The target is a putative zinc ribbon domain-containing protein from Butyricicoccus pullicaecorum.

Target sequence: MQPMKFCQSCRLPLVPQVQGTEADGSKSESYCMYCYQNGAFTEELTMEDMITRRAPVFANSNPDMTIQEAFDLLHELLPKLERWKTIG

Starting nanobody (VHH), numbered sequentially along the chain: QVQLQESGGGLVQAGGSLRLSCAASGSPVSENAMTWYRQAPGKQREWVATMYSNGKTSYASSVEGRFTLSRDNAKNTVYLQMNSLKPEDTAVYYCNLLDRTYEYWGQGTQVTVSS

Predicted structure:
Amino acid sequence: MQPMKFCQSCRLPLVPQVQGTEADGSKSESYCMYCYQNGAFTEELTMEDMITRRAPVFANSNPDMTIQEAFDLLHELLPKLERWKTIG
Amino acid sequence: QVQLQESGGGLVQAGGSLRLSCAASGSPVSENAMTWYRQAPGKQREWVATMYSNGKTSYASSVEGRFTLSRDNAKNTVYLQMNSLKPEDTAVYYCNLLDRTYEYWGQGTQVTVSS
Repeated sequence: MQPMKFCQSCRLPLVPQVQGTEADGSKSESYCMYCYQNGAFTEELTMEDMITRRAPVFANSNPDMTIQEAFDLLHELLPKLERWKTIG
Repeated sequence: QVQLQESGGGLVQAGGSLRLSCAASGSPVSENAMTWYRQAPGKQREWVATMYSNGKTSYASSVEGRFTLSRDNAKNTVYLQMNSLKPEDTAVYYCNLLDRTYEYWGQGTQVTVSS
């Protein structure tokens, strides 16, 4: 089974139906359509704002996970994503 | 390639204990969130517990106080110590590794708790 791939901005599962678009109209291999269209991010926000937005949705899709637990997990995951990682 | 192998499942009487192991290869358990899920027949897969890369742990309310995560970084393995087992803990238990790009799953180990 191939592993699940994720949006490098919001950690949404990156299935073909939600792929974003590059400037030339081709599908993004890294970002979903909610985060990335026409080669640009659709919204300027901080990583903390993204985590705050995503935590309730993440918790809702995982039985027995509280919003705080989703928040903590996203704090583990998002700093590693291409959009949010720092250049060393 | 990241690969996960669960082991340690089996048949146990209610009130008993089991220790599950998840041996990882291809990525360090110390650098990734490591999660256990379980799925009973005819039921939705449910989250059980997560060990974060910094060693912090969190547990579903249904298992808190009974299950304990630990890890051995030298063996690249995460453990789920399951105590005070109940028949409702019967399920296939899956190990999961979350890195930045992918989510990896093991094939599962069966835990059966008889009354």

Nothing here has been tested in the lab: all structures and effects on binding are computed predictions.

## Variant 1: Y52W/Y102W

Y52W/Y102W, in the binder's CDR2 and CDR3, is expected to hurt. Both edits replace tyrosine with the larger indole ring of tryptophan. Neither the starting design nor this variant settles reliably on the target, so contacts cannot explain the decline. The starting design remains the best design so far.

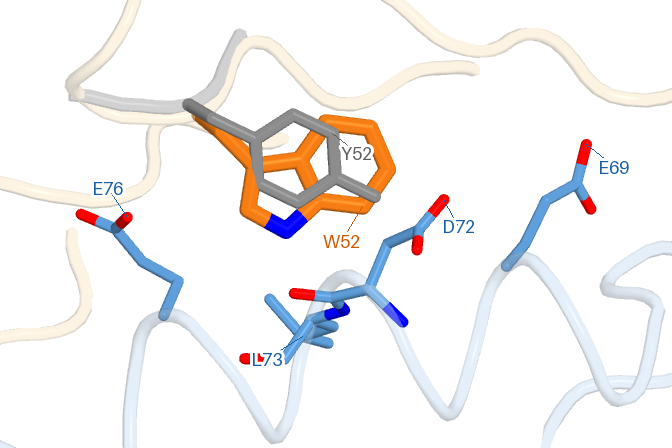
Y52W near target E69, D72, L73 and E76, with the old side chain in gray, the new one in orange and target residues in blue. Here and below, any dashes link polar atoms that lie close in one sampled model; some don't hold up in repeat predictions, and the text doesn't count them.

## Variant 2: Y59P/T101L

Y59P/T101L is expected to make little difference. Proline restricts the CDR2 backbone, and leucine replaces a small polar CDR3 side chain with a hydrophobic one. The binder's placement stays uncertain, and neither edit is kept.

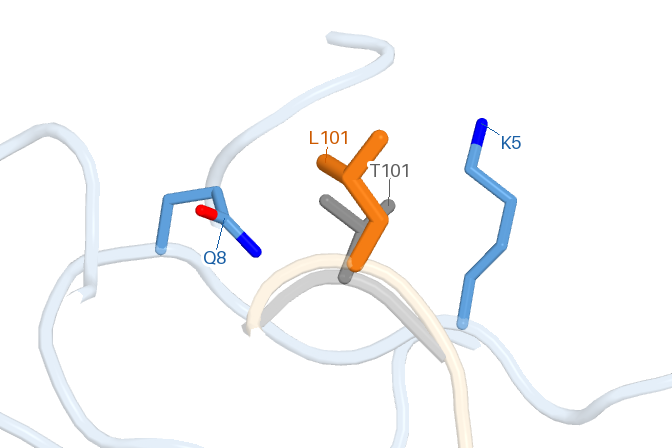
T101L with target K5 and Q8.

## Variant 3: A33L/S53K

The pair A33L/S53K is expected to hurt. It enlarges a small residue in CDR1 and another in CDR2, where it also adds positive charge. With no dependable model of the complex, the cause is unknown. Both edits are dropped.

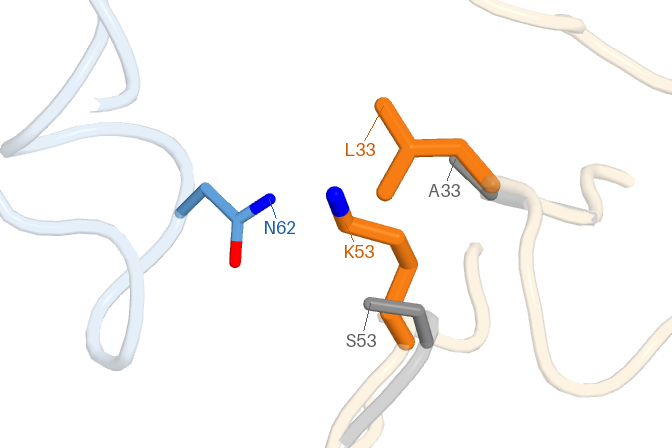
A33L/S53K near target N62, with the old binder laid onto the new pose.

## Variant 4: Y52T

On its own, Y52T is expected to hurt. Threonine retains a hydroxyl but gives up the aromatic ring. The loss suggests that the larger side chain has some value in CDR2, although there are no trustworthy contacts to show why. Y52 stays.

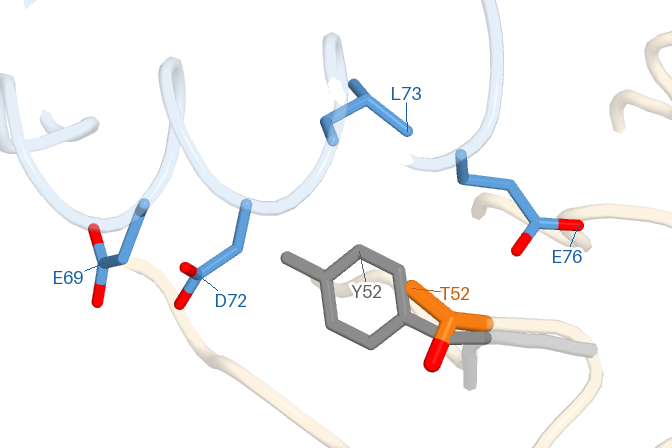
Y52T with target E69, D72, L73 and E76.

## Variant 5: E31D/Y52W/S53N

Combining E31D/Y52W/S53N is expected to hurt. This shortens an acidic CDR1 side chain and enlarges two neighbors in CDR2, and the binding mode remains unresolved. Y52W has now appeared in two unfavorable variants, though never alone. The starting design is retained.

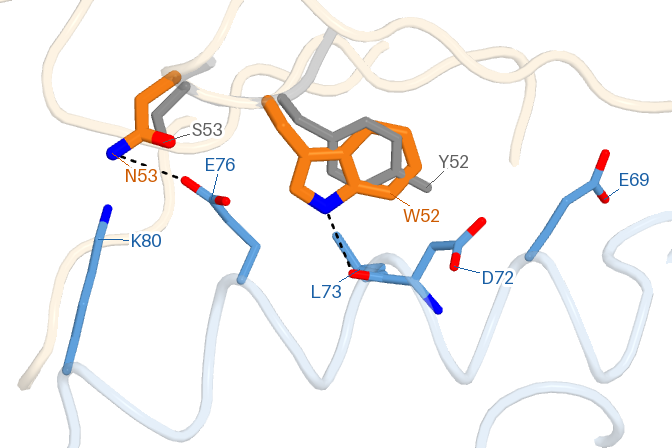
Y52W/S53N with target E69, D72, L73, E76 and K80.

## Variant 6: Y52F/S58N/E103S

Y52F/S58N/E103S is expected to help, and the binder now takes up a well-defined position. In CDR2, F52 lies against D72, L73 and E76 of a target helix, while N58 rests against target E69 and hydrogen bonds to D72. In CDR3, S103 pairs its backbone with that of target M4 and touches F6.

Phenylalanine plausibly suits the nonpolar surface of L73 and the carbon stems of the neighboring acids, without a hydroxyl to bury. Serine may likewise fit beside F6 more easily than a charged glutamate. No edit can be credited alone, and all three enter the best design so far.

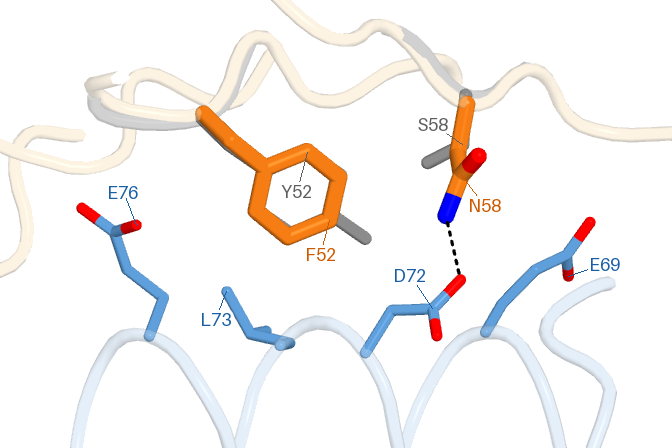
Y52F/S58N with target E69, D72, L73 and E76.

## Variant 7: D99K

The CDR3 charge reversal D99K is expected to help. Both the old and new residues hydrogen bond to target R11 through their backbone, and lysine adds no contact of its own. Next door, binder R100 gains contact with target L81 and E82. The benefit may therefore be indirect, through a shift in the loop. K99 is carried forward.

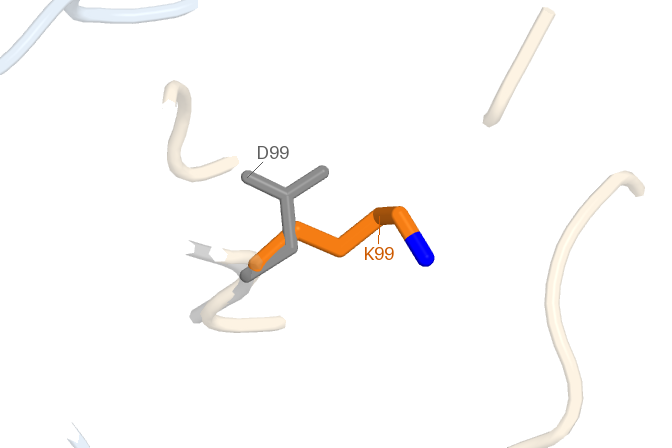
D99K, with no target residue close enough to be drawn.

## Variant 8: K99R/S103G/Y104W

K99R/S103G/Y104W is expected to hurt badly. Before these CDR3 edits, the K99 backbone bonds to target R11, S103 pairs with M4 and touches F6, and Y104 sits against P3. Afterward the binder can no longer be placed with confidence. Glycine could loosen the paired backbone, or tryptophan could crowd P3, but the effects cannot be separated. None of the edits is kept.

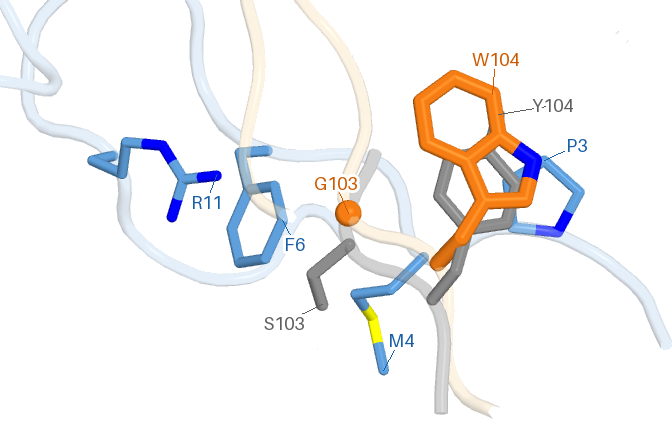
S103G/Y104W with target P3, M4, F6 and R11.

## Variant 9: N32Q/R100S/T101Y

No real change is expected from N32Q/R100S/T101Y. In CDR1, Q32 only grazes target E76 and K80, as asparagine did. S100 keeps the backbone bond to target Q8 and contact with K80 and L81, but loses arginine's side-chain bond to Q8 and salt bridge to E82.

Y101 preserves threonine's contact with target K5 and backbone pairing with F6. It also reaches Q8 and E82 and hydrogen bonds to target S30, while binder W105 loses touch with M1. Gains and losses may cancel, and the best design so far is unchanged.

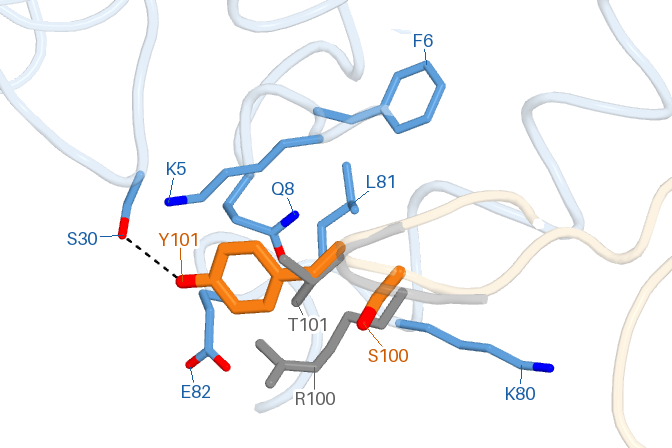
R100S/T101Y with target K5, F6, Q8, S30, K80, L81 and E82.

## Variant 10: F52N/K99Y

F52N/K99Y is expected to hurt severely. The model no longer settles on a binding mode, leaving no reliable counterpart to F52's contacts with target D72, L73 and E76 or K99's backbone bond to R11. Small, polar asparagine is probably a poor substitute for a ring against L73, in line with the result for Y52T, though tyrosine at 99 may share the blame. Both edits are discarded.

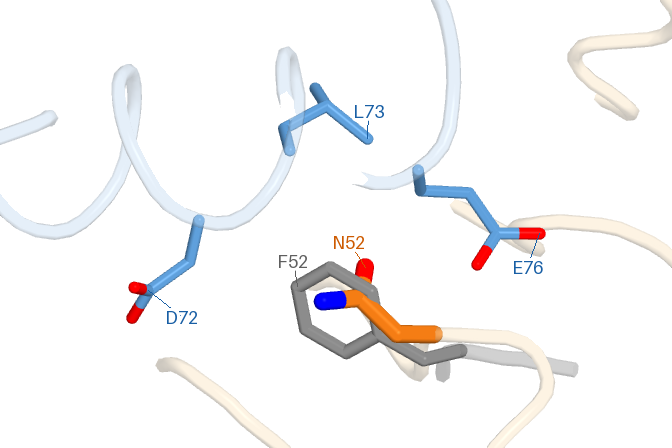
F52N with target D72, L73 and E76.

## Variant 11: K99G/T101R

Together, K99G/T101R are expected to help. G99 still bonds to target R11, an interaction that needs no side chain. R101 keeps the backbone pairing with target F6, trades contact with K5 for Q8, and forms a salt bridge with E82, an acid that threonine did not engage.

Binder R100 adjusts too, gaining a backbone bond to R11 while losing its side-chain bond to Q8 and its close packing with L81 and E82. The new charge pair and glycine's flexibility could both contribute. Both edits join the best design so far.

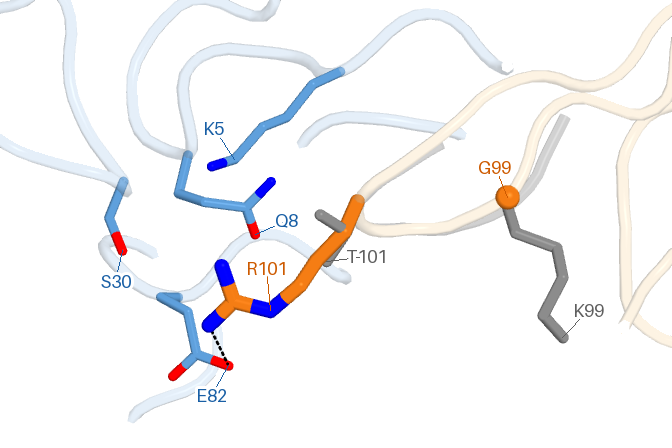
K99G/T101R with target K5, Q8, S30 and E82.

## Variant 12: S53T/R100S

S53T/R100S is expected to help. In CDR2, T53 keeps serine's backbone and side-chain hydrogen bonds to target E76 and, with its extra methyl group, now nestles against that residue. S100 retains the backbone bonds to target Q8 and R11 and the contact with K80. It gives up a salt bridge to E82 but removes a positive charge close to target K85.

R100S was also part of the neutral variant 9. It may be more affordable now that binder R101 pairs with E82, or T53 may supply the gain. Both edits are kept.

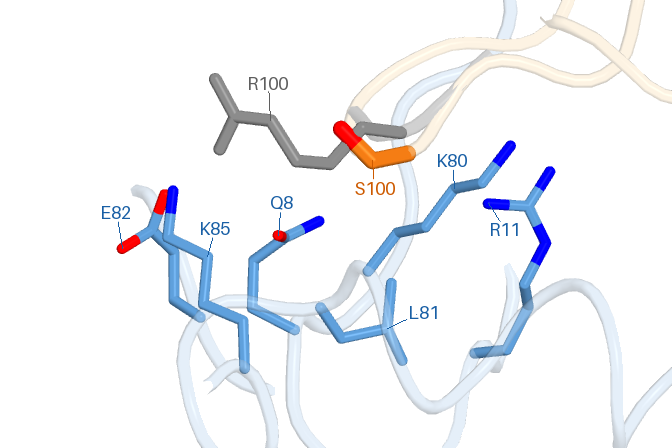
R100S with target Q8, R11, K80, L81, E82 and K85.

## Variant 13: L98F/S100D/Y102F

The CDR3 edits L98F/S100D/Y102F are expected to hurt greatly. F98 touches target L73 and L77 just as leucine did, and F102 stays against P3, M4 and K5. D100 keeps its links to R11 and K80 but loses the backbone bond to Q8, while framework Y94 gains contact with target M1. These modest changes do not account for so large a drop. The variant is set aside.

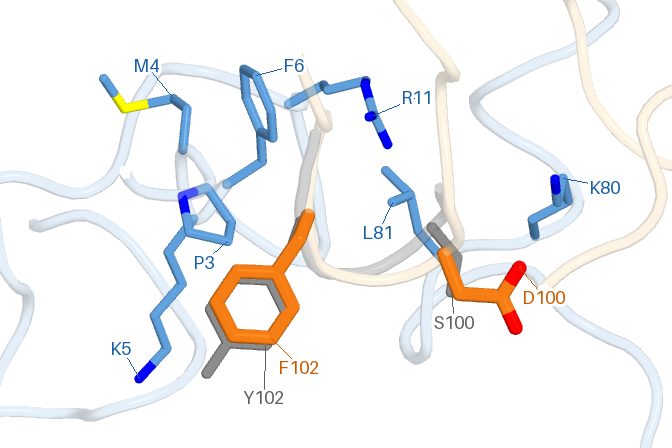
S100D/Y102F with target P3, M4, K5, F6, R11, K80 and L81.

## Variant 14: K56R/L98Q

With K56R/L98Q, binding is expected to stay about the same. In CDR2, arginine reproduces lysine's salt bridge to target D72. In CDR3, Q98 stays against target L77 and exchanges leucine's contact with L73 for a hydrogen bond to R11. This looks like an even trade of nonpolar contact for polar, and neither edit is adopted here.

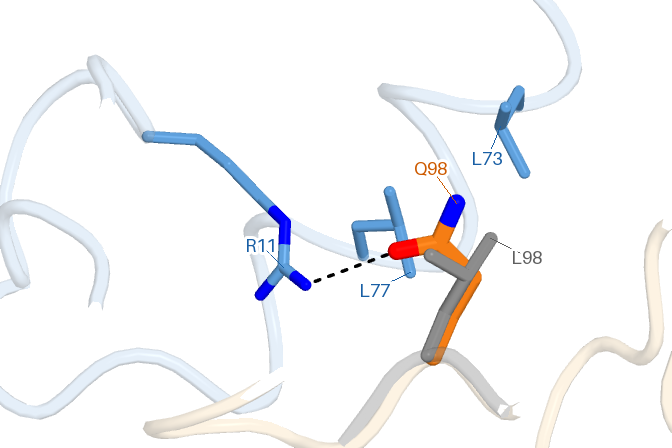
L98Q with target R11, L73 and L77.

## Variant 15: T53R/Y59R/S100V

T53R/Y59R/S100V is expected to hurt a great deal. R53 forms a salt bridge with target E76 but also brings its charge close to K80. R59, like the tyrosine it replaces, only brushes target E69. V100 gains contact with target L81 but loses the backbone bond to R11, and binder R101 loses its salt bridge to E82.

Repulsion from K80 and a disturbed CDR3 plausibly outweigh the new charge pair. The best design so far stands.

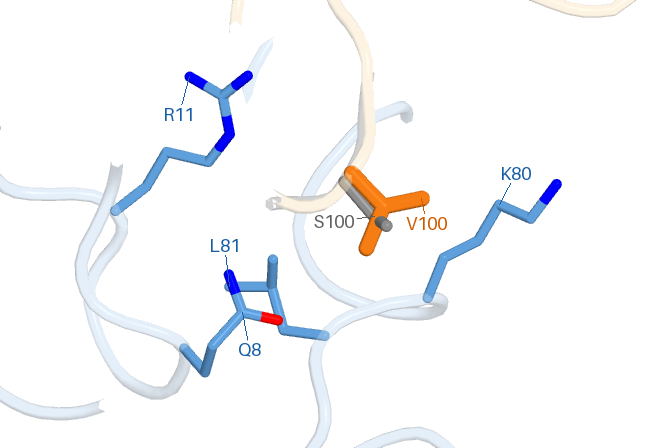
S100V with target Q8, R11, K80 and L81.

## Variant 16: N54S/Y59I/L98Q

The combination N54S/Y59I/L98Q is expected to help. Position 54 in CDR2 has no lasting target contact before or after, and I59 remains at the fringe of target E69. Q98 again gives up L73, keeps L77 and hydrogen bonds to R11.

In the framework, binder W47 gains a backbone pairing with target P63, while binder S61 loses a hydrogen bond to target D64, as does the backbone of binder S62. Since L98Q brought no net gain in variant 14, the CDR2 edits may act by reseating the framework, but the contacts leave this open. All three edits are carried forward.

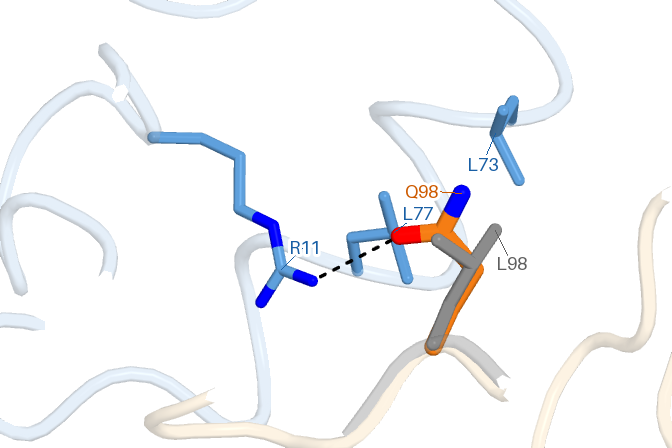
L98Q with target R11, L73 and L77.

## Variant 17: S100Y/Y102D/S103F

S100Y/Y102D/S103F is expected to hurt heavily. Y100 still touches target K80 but loses serine's backbone bonds to Q8 and R11. D102 makes a salt bridge with target K5 and stays against P3, yet no longer covers M4 and K5 as the ring did. F103 keeps the backbone pairing with M4 and the contact with F6, and adds packing against M4. The lost bonds and aromatic surface probably matter more than the additions, and the edits are dropped.

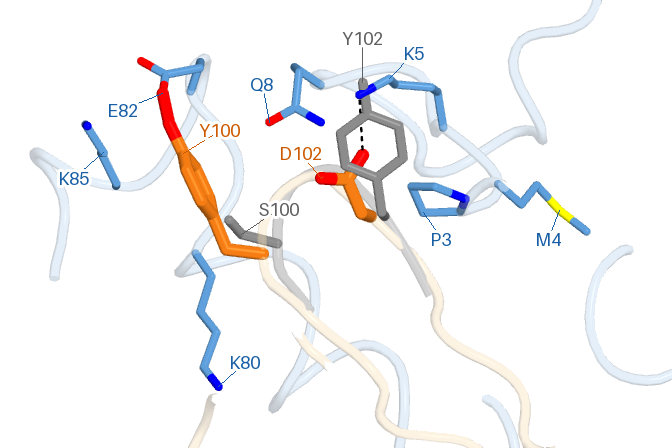
S100Y/Y102D with target P3, M4, K5, Q8, K80, E82 and K85.

## The best design overall

Variant 16 is the best overall, with a confidently modelled interface and much better predicted binding than the start. It carries Y52F/S53T/N54S/S58N/Y59I/L98Q/D99G/R100S/T101R/E103S.

Final sequence: QVQLQESGGGLVQAGGSLRLSCAASGSPVSENAMTWYRQAPGKQREWVATMFTSGKTNIASSVEGRFTLSRDNAKNTVYLQMNSLKPEDTAVYYCNLQGSRYSYWGQGTQVTVSS

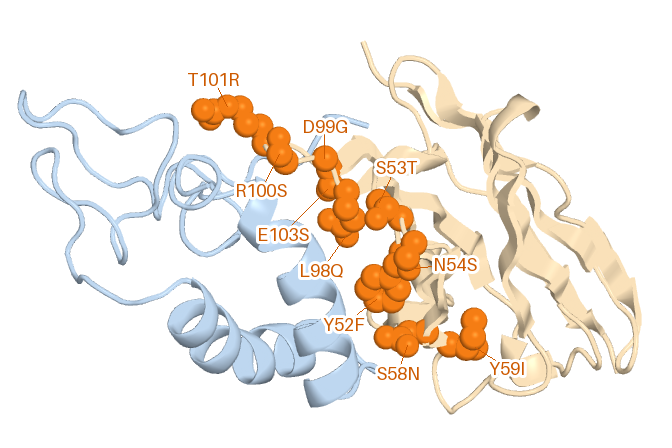
The whole final complex, with the target in pale blue, the binder in pale orange and side chains that differ from the start as orange spheres.

## What this target wants

The predictions favor a CDR3 that runs along the target's N-terminal loop, pairing the backbones of binder 101 and 103 with target F6 and M4, and bonding through the backbones of 99 and 100 to R11 and Q8. Glycine at 99 and serine at 100 and 103 suit this arrangement. Arginine at 101 reaches target E82 and S30, while tyrosines at 102 and 104 cover the stretch from P3 to K5. Position 98 accepts leucine or glutamine against target L77.

On the target helix, the predictions favor phenylalanine at binder 52 against L73, a small hydroxyl side chain at 53 for E76, and asparagine at 58 and lysine or arginine at 56 for D72. The binder framework adds Y37, W47 and their neighbors against the target loop from N62 to M65.

The predictions argue against small polar residues at binder 52, positive charge near target K80 or K85, and changes that disturb the CDR3 backbone bonds. Aspartate, valine and tyrosine at 100 each appear in a much poorer variant that loses such bonding. Most of this evidence comes from combined edits, so the preferences at individual positions remain inferences.